Variants of a minibinder against an Agaricomycetes protein tyrosine phosphatase

An arginine stands out in the binding site on this protein tyrosine phosphatase from Agaricomycetes, flanked by a partly charged loop and a largely hydrophobic helical surface. The binder is a 91-residue minibinder. All structures and outcomes described here are computed, and none is measured by experiment.

Target sequence: MEPHAIPRITGAELANIIKSDNNLPWQDYLVVDVRDSDWKGGNIKGSYNLPSLKFQAGVDSLISKTKDVPMVIFHCKFSQERGPVAAAIYDARRALQEADGYKKQQVYVLHGGFNTFATTYKNDPRLVENWNENVVIW

Starting binder sequence: SFPKAILLDFQADLARRANPENRKVIYELISALRSGRLTIGENFVKLLRFIEKQGMKADVEFMRDFVEAFGELFTPEQIEESRRLIEKIAQ

Folding the sequences together gives this model.
Amino acid sequence: MEPHAIPRITGAELANIIKSDNNLPWQDYLVVDVRDSDWKGGNIKGSYNLPSLKFQAGVDSLISKTKDVPMVIFHCKFSQERGPVAAAIYDARRALQEADGYKKQQVYVLHGGFNTFATTYKNDPRLVENWNENVVIW
Amino acid sequence: SFPKAILLDFQADLARRANPENRKVIYELISALRSGRLTIGENFVKLLRFIEKQGMKADVEFMRDFVEAFGELFTPEQIEESRRLIEKIAQ
């Protein structure tokens, strides 16, 4: 089977989703941050950190917890490798379980990862939390 | 594979902070990993040797965790050398 390319959304598109009235993490969307030790120093508001080193052990639980969430967005630091691969694993494994009546879901990769998002939005507490410029490694 | 993606991201981030000479070597390691010329274990050991030789700063916690998580992708000799190098880098 040809690899199914996971579509990307921009930081601006994600920012609009997060700031939209009545959008709640774990209900209307979830941002899944697969960074490992490079998670320190800030994260996208409401995001869930499932570190890439633990992803294979945690992905089935994540699929179960997000079965009714219509939009799930994956990222790592730059969304070059870990984020896209995690999204593809999640999507493929969920598709096998969708034969069991899971709702349709849009799976995305955040273009540019945390680094690009934070460059634009680090000073907006609606969008970035736990920001510590003394800890962040760009 | 997911371990490959994890290691590629680590190398790309290290390359971003490296001087031009070191960056060139890290890009060669990235290429060898992508092409399959080196296994994950071979690539990781060569990367650690280079980090140690050049005195580069690198995320010791990540390096330890990677070996622990994916040790089955290494030969016993590669595990031993990786652990030795990681501790030397940590000093």

The arginine is target Arg82. The binder's first helix lies across it and supplies most of the contacts, while the fourth helix meets target Leu53. Each mutant is made from and compared with the incumbent, the best design up to that point.

Mutant 1. F2W + A69M alters the first and fourth helices. Binder Phe2 rests among target Ser52, Phe55, Arg82, Val85, Ala86 and Ile89, and binder Ala69 grazes target Leu53. The pair yields a binder predicted to grip the target far less firmly than the starting design, which remains the incumbent. Trp2 keeps the old neighbours, adds target Gln56 and hydrogen-bonds to the Ser52 backbone, while Met69 stays peripheral. The indole may be too bulky despite its extra contacts, but its effect cannot be separated from that of the methionine.

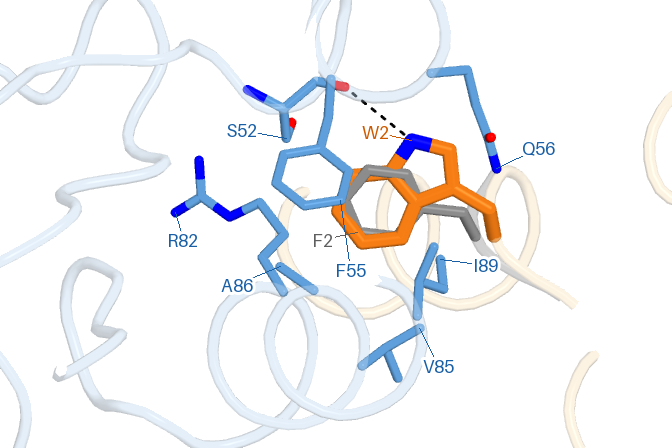
F2W beside target Ser52, Phe55, Gln56 and Val85, with the old side chain in gray, the new one in orange and target residues in blue. Throughout, dashed lines are the polar contacts of just the one model drawn; the text follows the consensus of the predictions, so the two can differ.

Mutant 2. F2L + A69V places aliphatic side chains at the same positions, replacing the ring on the hydrophobic surface and the alanine near target Leu53. For predicted binding, the pair is beneficial, and this mutant becomes the incumbent. Binder Leu2 sits against target Phe55, Gln56, Val85 and Ile89, giving up Ser52, Arg82 and Ala86. Val69 still hardly reaches Leu53, and a salt bridge from binder Glu61 to target Lys40 disappears. Leucine may fit the surface better than a rigid ring, although this comparison isolates neither replacement.

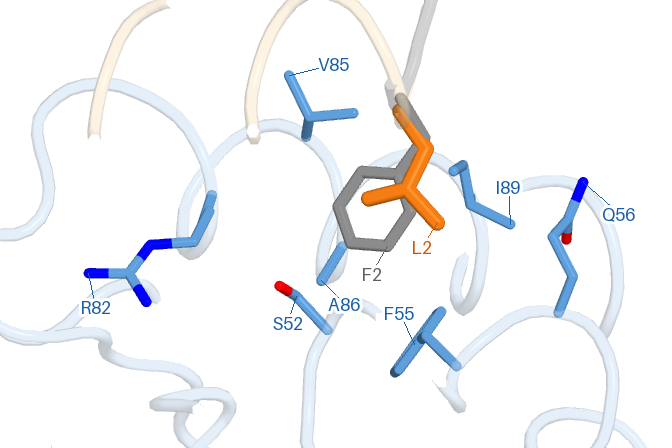
F2L with target Phe55, Gln56, Val85 and Ile89.

Mutant 3. L2F + R16E replaces binder Leu2, on the hydrophobic surface, and Arg16, which leans on target Phe78. The model indicates greatly impaired binding. Phe2 resumes its original contacts, Glu16 still meets Phe78, and binder Arg17 and Lys57 now touch target Trp138. The returning ring, the charge reversal or both could account for the loss.

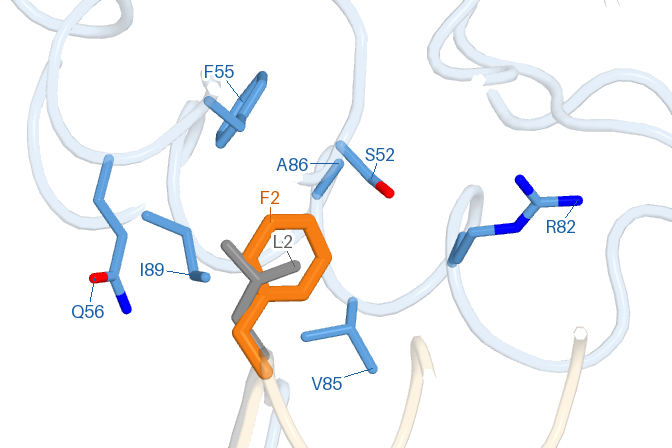
L2F with target Ser52, Phe55, Arg82, Val85 and Ile89.

Mutant 4. A5L enlarges a first-helix alanine that lies against target Glu81 and Val85. Following this replacement, the binder is expected to bind far less tightly. Leu5 touches only Val85. Nearby, binder Leu2 loses target Phe55 and Val85, and binder Ile6 loses target Arg82. There seems to be little room here, so that a larger side chain levers the start of the helix off the surface.

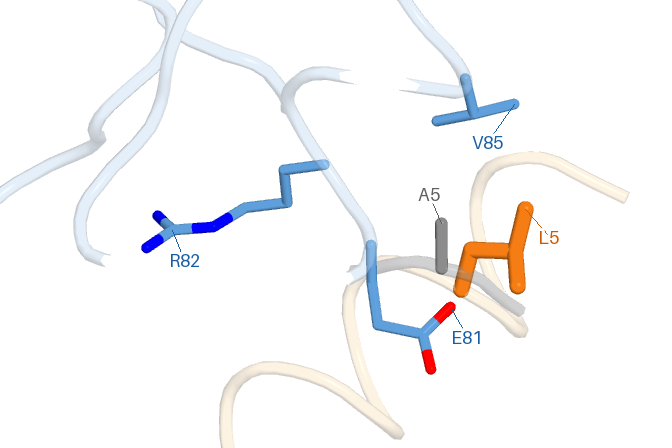
A5L with target Glu81, Arg82 and Val85.

Mutant 5. D9E lengthens binder Asp9, a first-helix residue that forms a salt bridge with target Arg82 and hydrogen-bonds to the backbone of both Glu81 and Arg82. The resulting binder is predicted to grip far less firmly than the incumbent. Glu9 keeps both interactions with Arg82 and touches target Cys76, but loses the hydrogen bond to Glu81. Since the charge is unchanged, the exact placement of the carboxylate probably matters, and an extra methylene is enough to disturb it.

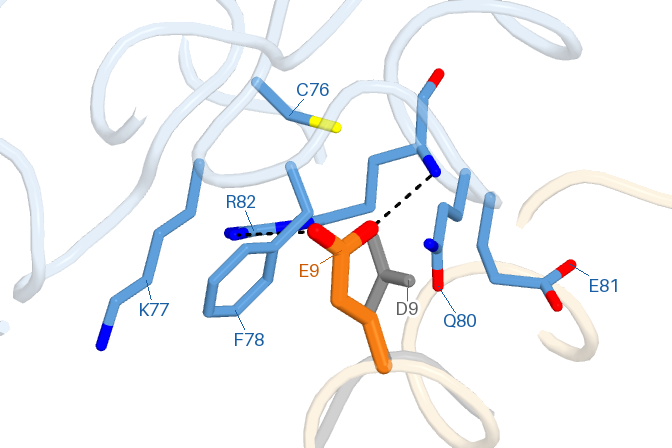
D9E with target Cys76, Glu81 and Arg82.

Mutant 6. A5Y + D9Y puts tyrosines in place of binder Ala5, next to target Glu81 and Val85, and Asp9, bonded to Glu81 and Arg82. For modelled binding, the pair is strongly detrimental. The binder adopts a different pose, in which Tyr5 has no lasting contact and Tyr9 lies against target Asp38, Lys77 and Arg82. The original arrangement probably cannot absorb the added bulk together with the loss of the carboxylate.

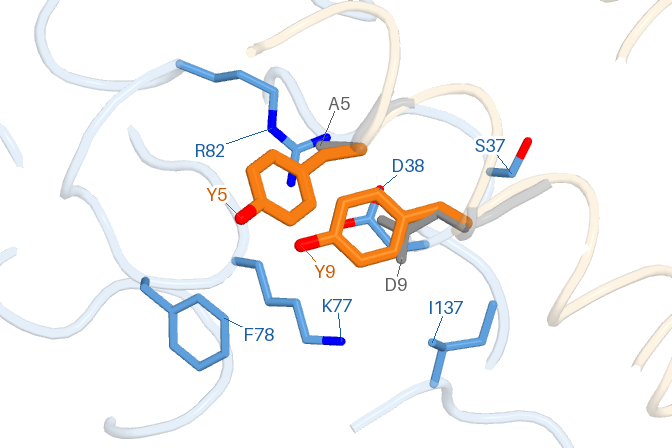
A5Y + D9Y, with the old binder laid onto the new pose, near target Asp38, Lys77 and Arg82.

Mutant 7. D9H exchanges the carboxylate that engages target Glu81 and Arg82 for an imidazole. The computation returns severely impaired binding. His9 hydrogen-bonds to target Asp38 and Arg82 and touches Lys77 and Phe78, but the salt bridge and the backbone hydrogen bonds are gone. A mostly neutral ring appears to be a poor substitute for an anion here, even when it finds other polar partners.

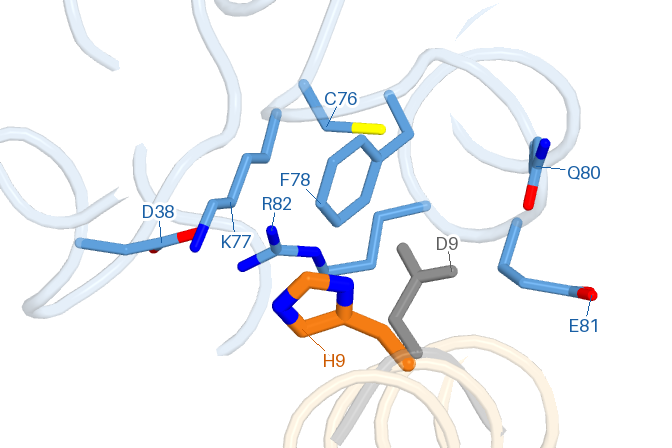
D9H with target Asp38, Lys77, Phe78 and Arg82.

Mutant 8. L2F alone replaces the leucine that touches target Phe55, Gln56, Val85 and Ile89, leaving binder Val69 in place. After this change, the binder is predicted to bind less tightly. Phe2 regains target Ser52, Arg82 and Ala86 and loses Gln56. Leucine is thus favored in its own right, probably because its shape matters more than the breadth of contact. The larger drop in mutant 3 suggests that R16E carries an additional cost.

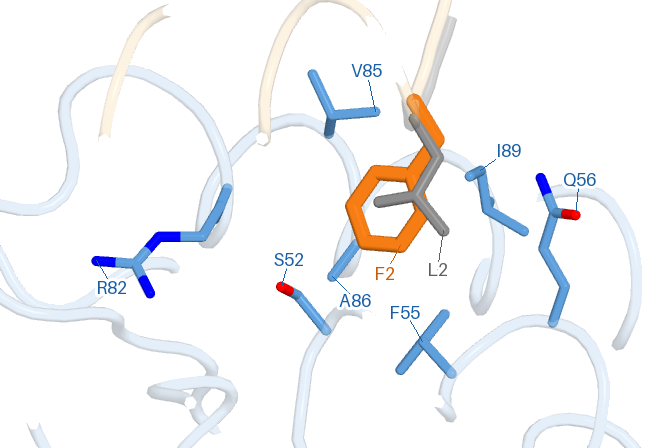
L2F with target Ser52, Gln56, Arg82 and Ala86.

Mutant 9. I6V + D9K shortens binder Ile6, which nestles against target Ser52, Leu53 and Arg82, and reverses the charge of Asp9, the salt-bridge partner of Arg82. This gives a binder expected to hold the target far less firmly. No reliable pose emerges, so new contacts cannot be assigned. Repulsion between the lysine and Arg82 is a plausible cause, while the share due to I6V is unknown.

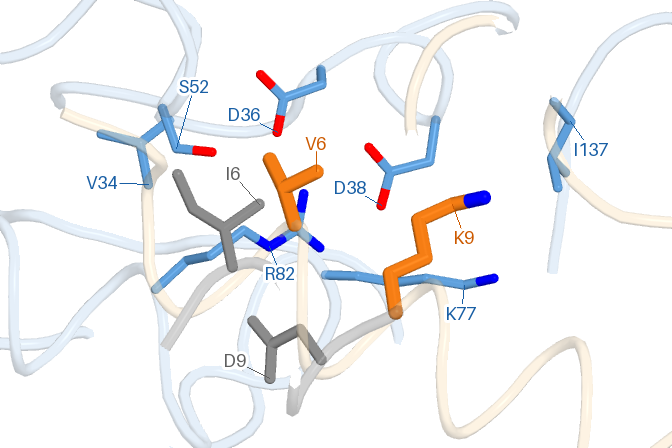
I6V + D9K, laid onto the earlier design's pose, near target Ser52, Lys77 and Arg82.

Mutant 10. S1V + F62V changes the binder's first residue, which brushes target Val85, and Phe62 of the fourth helix, which rests on target Leu53. The predicted effect on binding is detrimental. Val1 settles against Val85, whereas Val62 only skims target Asp36, Ser37 and Leu53. Binder Asp65 gains contact with Leu53, and binder Leu2 loses target Phe55. Valine may be too short at position 62, or it may displace Leu2 from position 1.

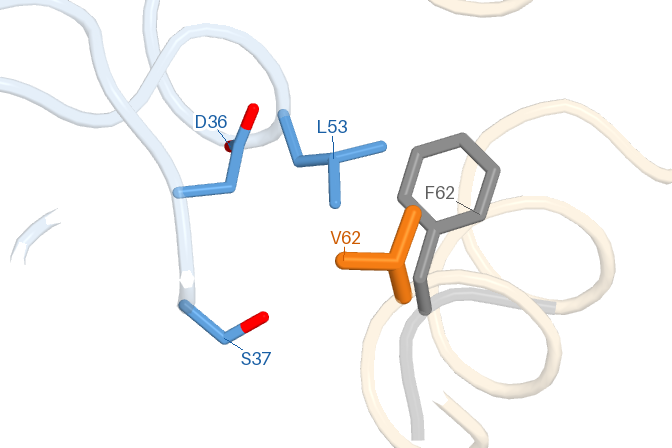
F62V with target Asp36, Ser37 and Leu53.

Mutant 11. R16V + R17K replaces adjacent first-helix arginines, the first touching target Phe78 and the second close to the like charge of target Lys77. Modelling points to impaired binding. Val16 has no persistent partner, Lys17 hydrogen-bonds to the backbone of target Ile137, and binder Asp9 loses its hydrogen bond to target Glu81. Taken with mutant 3, this suggests that the long, positive side chain of Arg16 is useful, although neither mutant tests it alone.

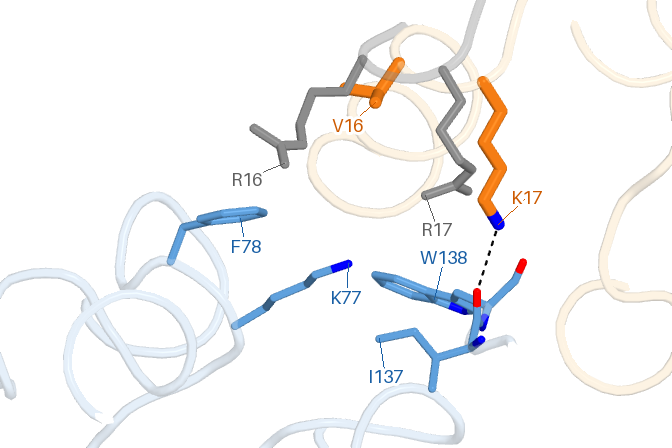
R16V + R17K with target Lys77, Phe78, Ile137 and Trp138.

Mutant 12. F62L swaps the fourth-helix ring that rests on target Leu53 for leucine. Following the swap, the binder is expected to bind about as tightly as the incumbent, which is retained. Leu62 lies against target Asp36 instead. Neither the ring nor its contact with Leu53 appears essential, perhaps because leucine is still long enough to reach the target.

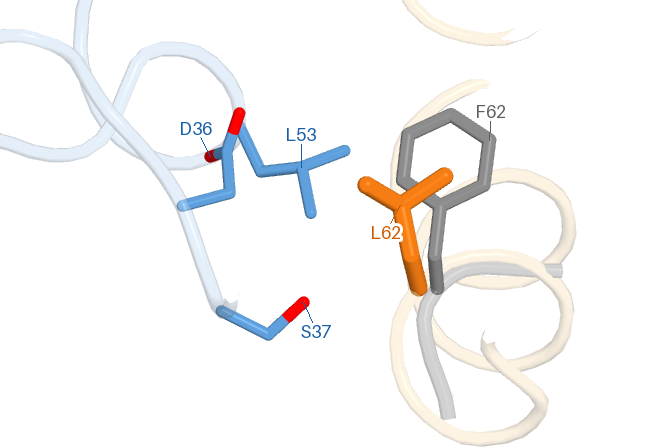
F62L with target Asp36, Ser37 and Leu53.

Mutant 13. D65Q removes the charge from a fourth-helix residue in marginal contact with target Leu53. It yields a binder predicted to grip about as firmly as the incumbent, and it is not carried forward. Gln65 makes fuller contact with Leu53, but a polar side chain at the edge of a hydrophobic patch probably adds little.

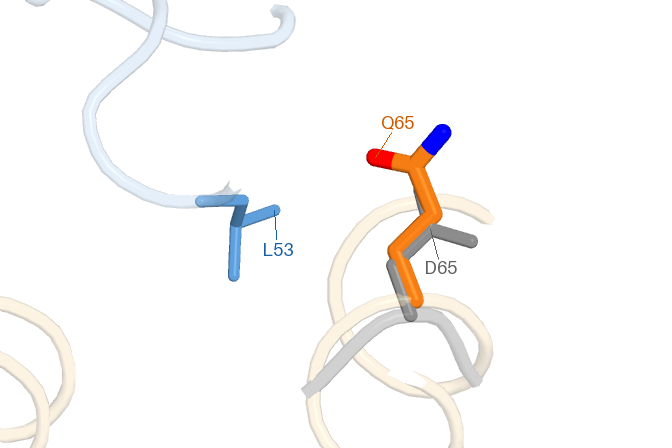
D65Q with target Leu53.

Mutant 14. L8R + D9Y replaces binder Leu8, which lies along target Glu81, and Asp9, bonded to Glu81 and Arg82. For computed binding, the combination is highly detrimental. Arg8 forms a salt bridge with Glu81, and binder Phe66 gains contact with target Leu53. Tyr9 touches target Asp36, Asp38 and Arg82 and hydrogen-bonds to Ser37 and the Asp38 backbone. These gains apparently cannot make up for the missing aspartate, and the effect of L8R alone remains open.

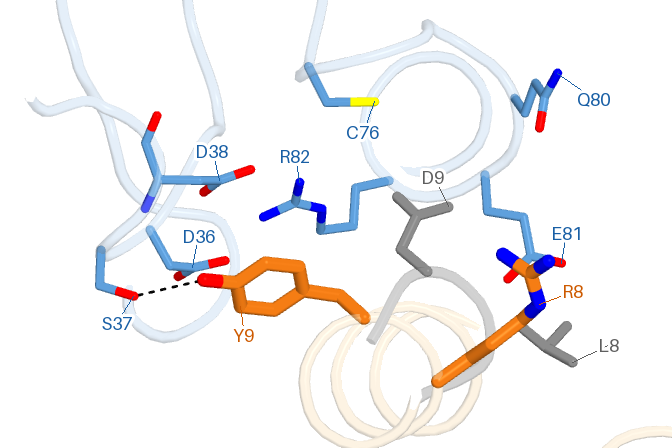
L8R + D9Y with target Ser37, Asp38, Glu81 and Arg82.

Mutant 15. A5Q + D9N introduces amides at binder Ala5, beside target Glu81 and Val85, and at Asp9, paired with target Arg82. The model reports sharply impaired binding. It cannot place the binder with any certainty, so the explanation rests on chemistry. Asparagine has the size of aspartate without its charge, and glutamine may crowd position 5 as leucine seems to. Either could be responsible.

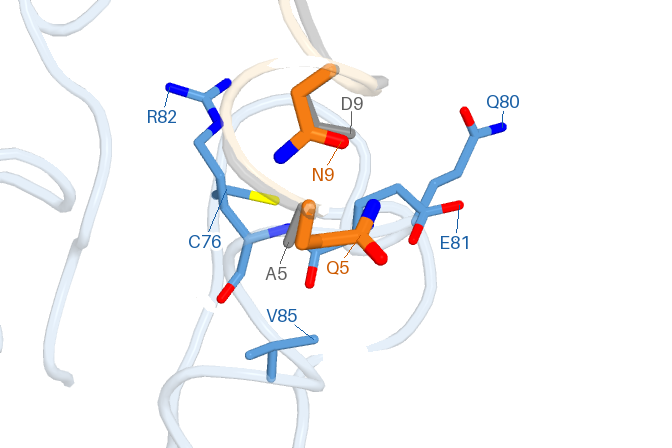
A5Q + D9N, laid onto the earlier design's pose, near target Glu81, Arg82 and Val85.

Mutant 16. K24R changes a second-helix lysine that has no sustained contact with the target. With this replacement, the binder is predicted to bind more tightly, and it becomes the incumbent. Arg24 also makes no lasting contact, but binder Asp9, Phe10 and Asp13 now touch target Trp138, and binder Arg17 is no longer close to target Lys77. Covering the tryptophan and easing the repulsion could both help, although the contacts do not explain how Arg24 would bring this about.

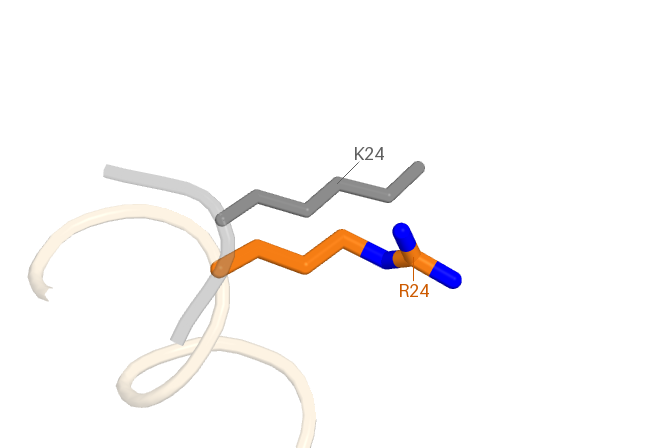
K24R on the binder, with no target residue close enough to be drawn.

The best design of the series is mutant 16, which carries F2L + K24R + A69V. Its predicted binding is far better than that of the starting design, and its interface is modelled with confidence.

Final binder sequence: SLPKAILLDFQADLARRANPENRRVIYELISALRSGRLTIGENFVKLLRFIEKQGMKADVEFMRDFVEVFGELFTPEQIEESRRLIEKIAQ

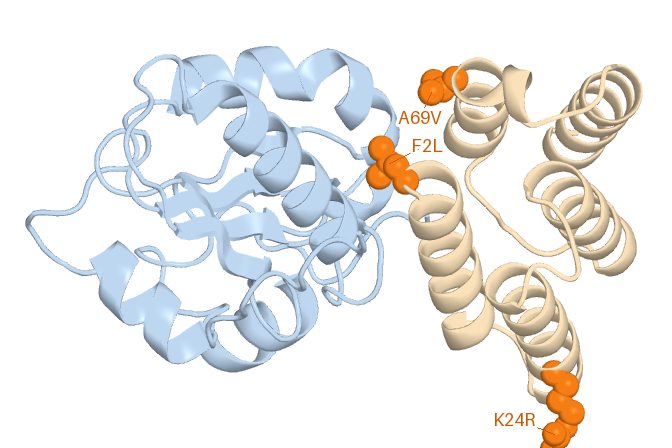
The whole final complex, with the target in pale blue, the binder in pale orange and the side chains that differ from the start as orange spheres.

Above all, the predictions favor aspartate at binder position 9, where a short carboxylate can pair with target Arg82 and reach the backbone of Glu81 and Arg82. Every mutant lacking it fares far worse, even the one with glutamate. They also favor leucine over an aromatic ring at position 2, against target Phe55, Val85 and Ile89, and a side chain as small as alanine at position 5. Binder Ile6 extends the hydrophobic face, and binder Asp13 and Arg34 form salt bridges with target Lys77 and Glu81 respectively, although none of these is tested alone.

Around this core, the predictions favor arginine at binder position 24, apparently through an indirect effect, and more tentatively at position 16, beside target Phe78. The fourth helix is more tolerant, accepting phenylalanine or leucine at position 62 and aspartate or glutamine at position 65. The changes to avoid are extra bulk at positions 2 and 5 and any shift in length or charge at position 9, even when they bring new contacts.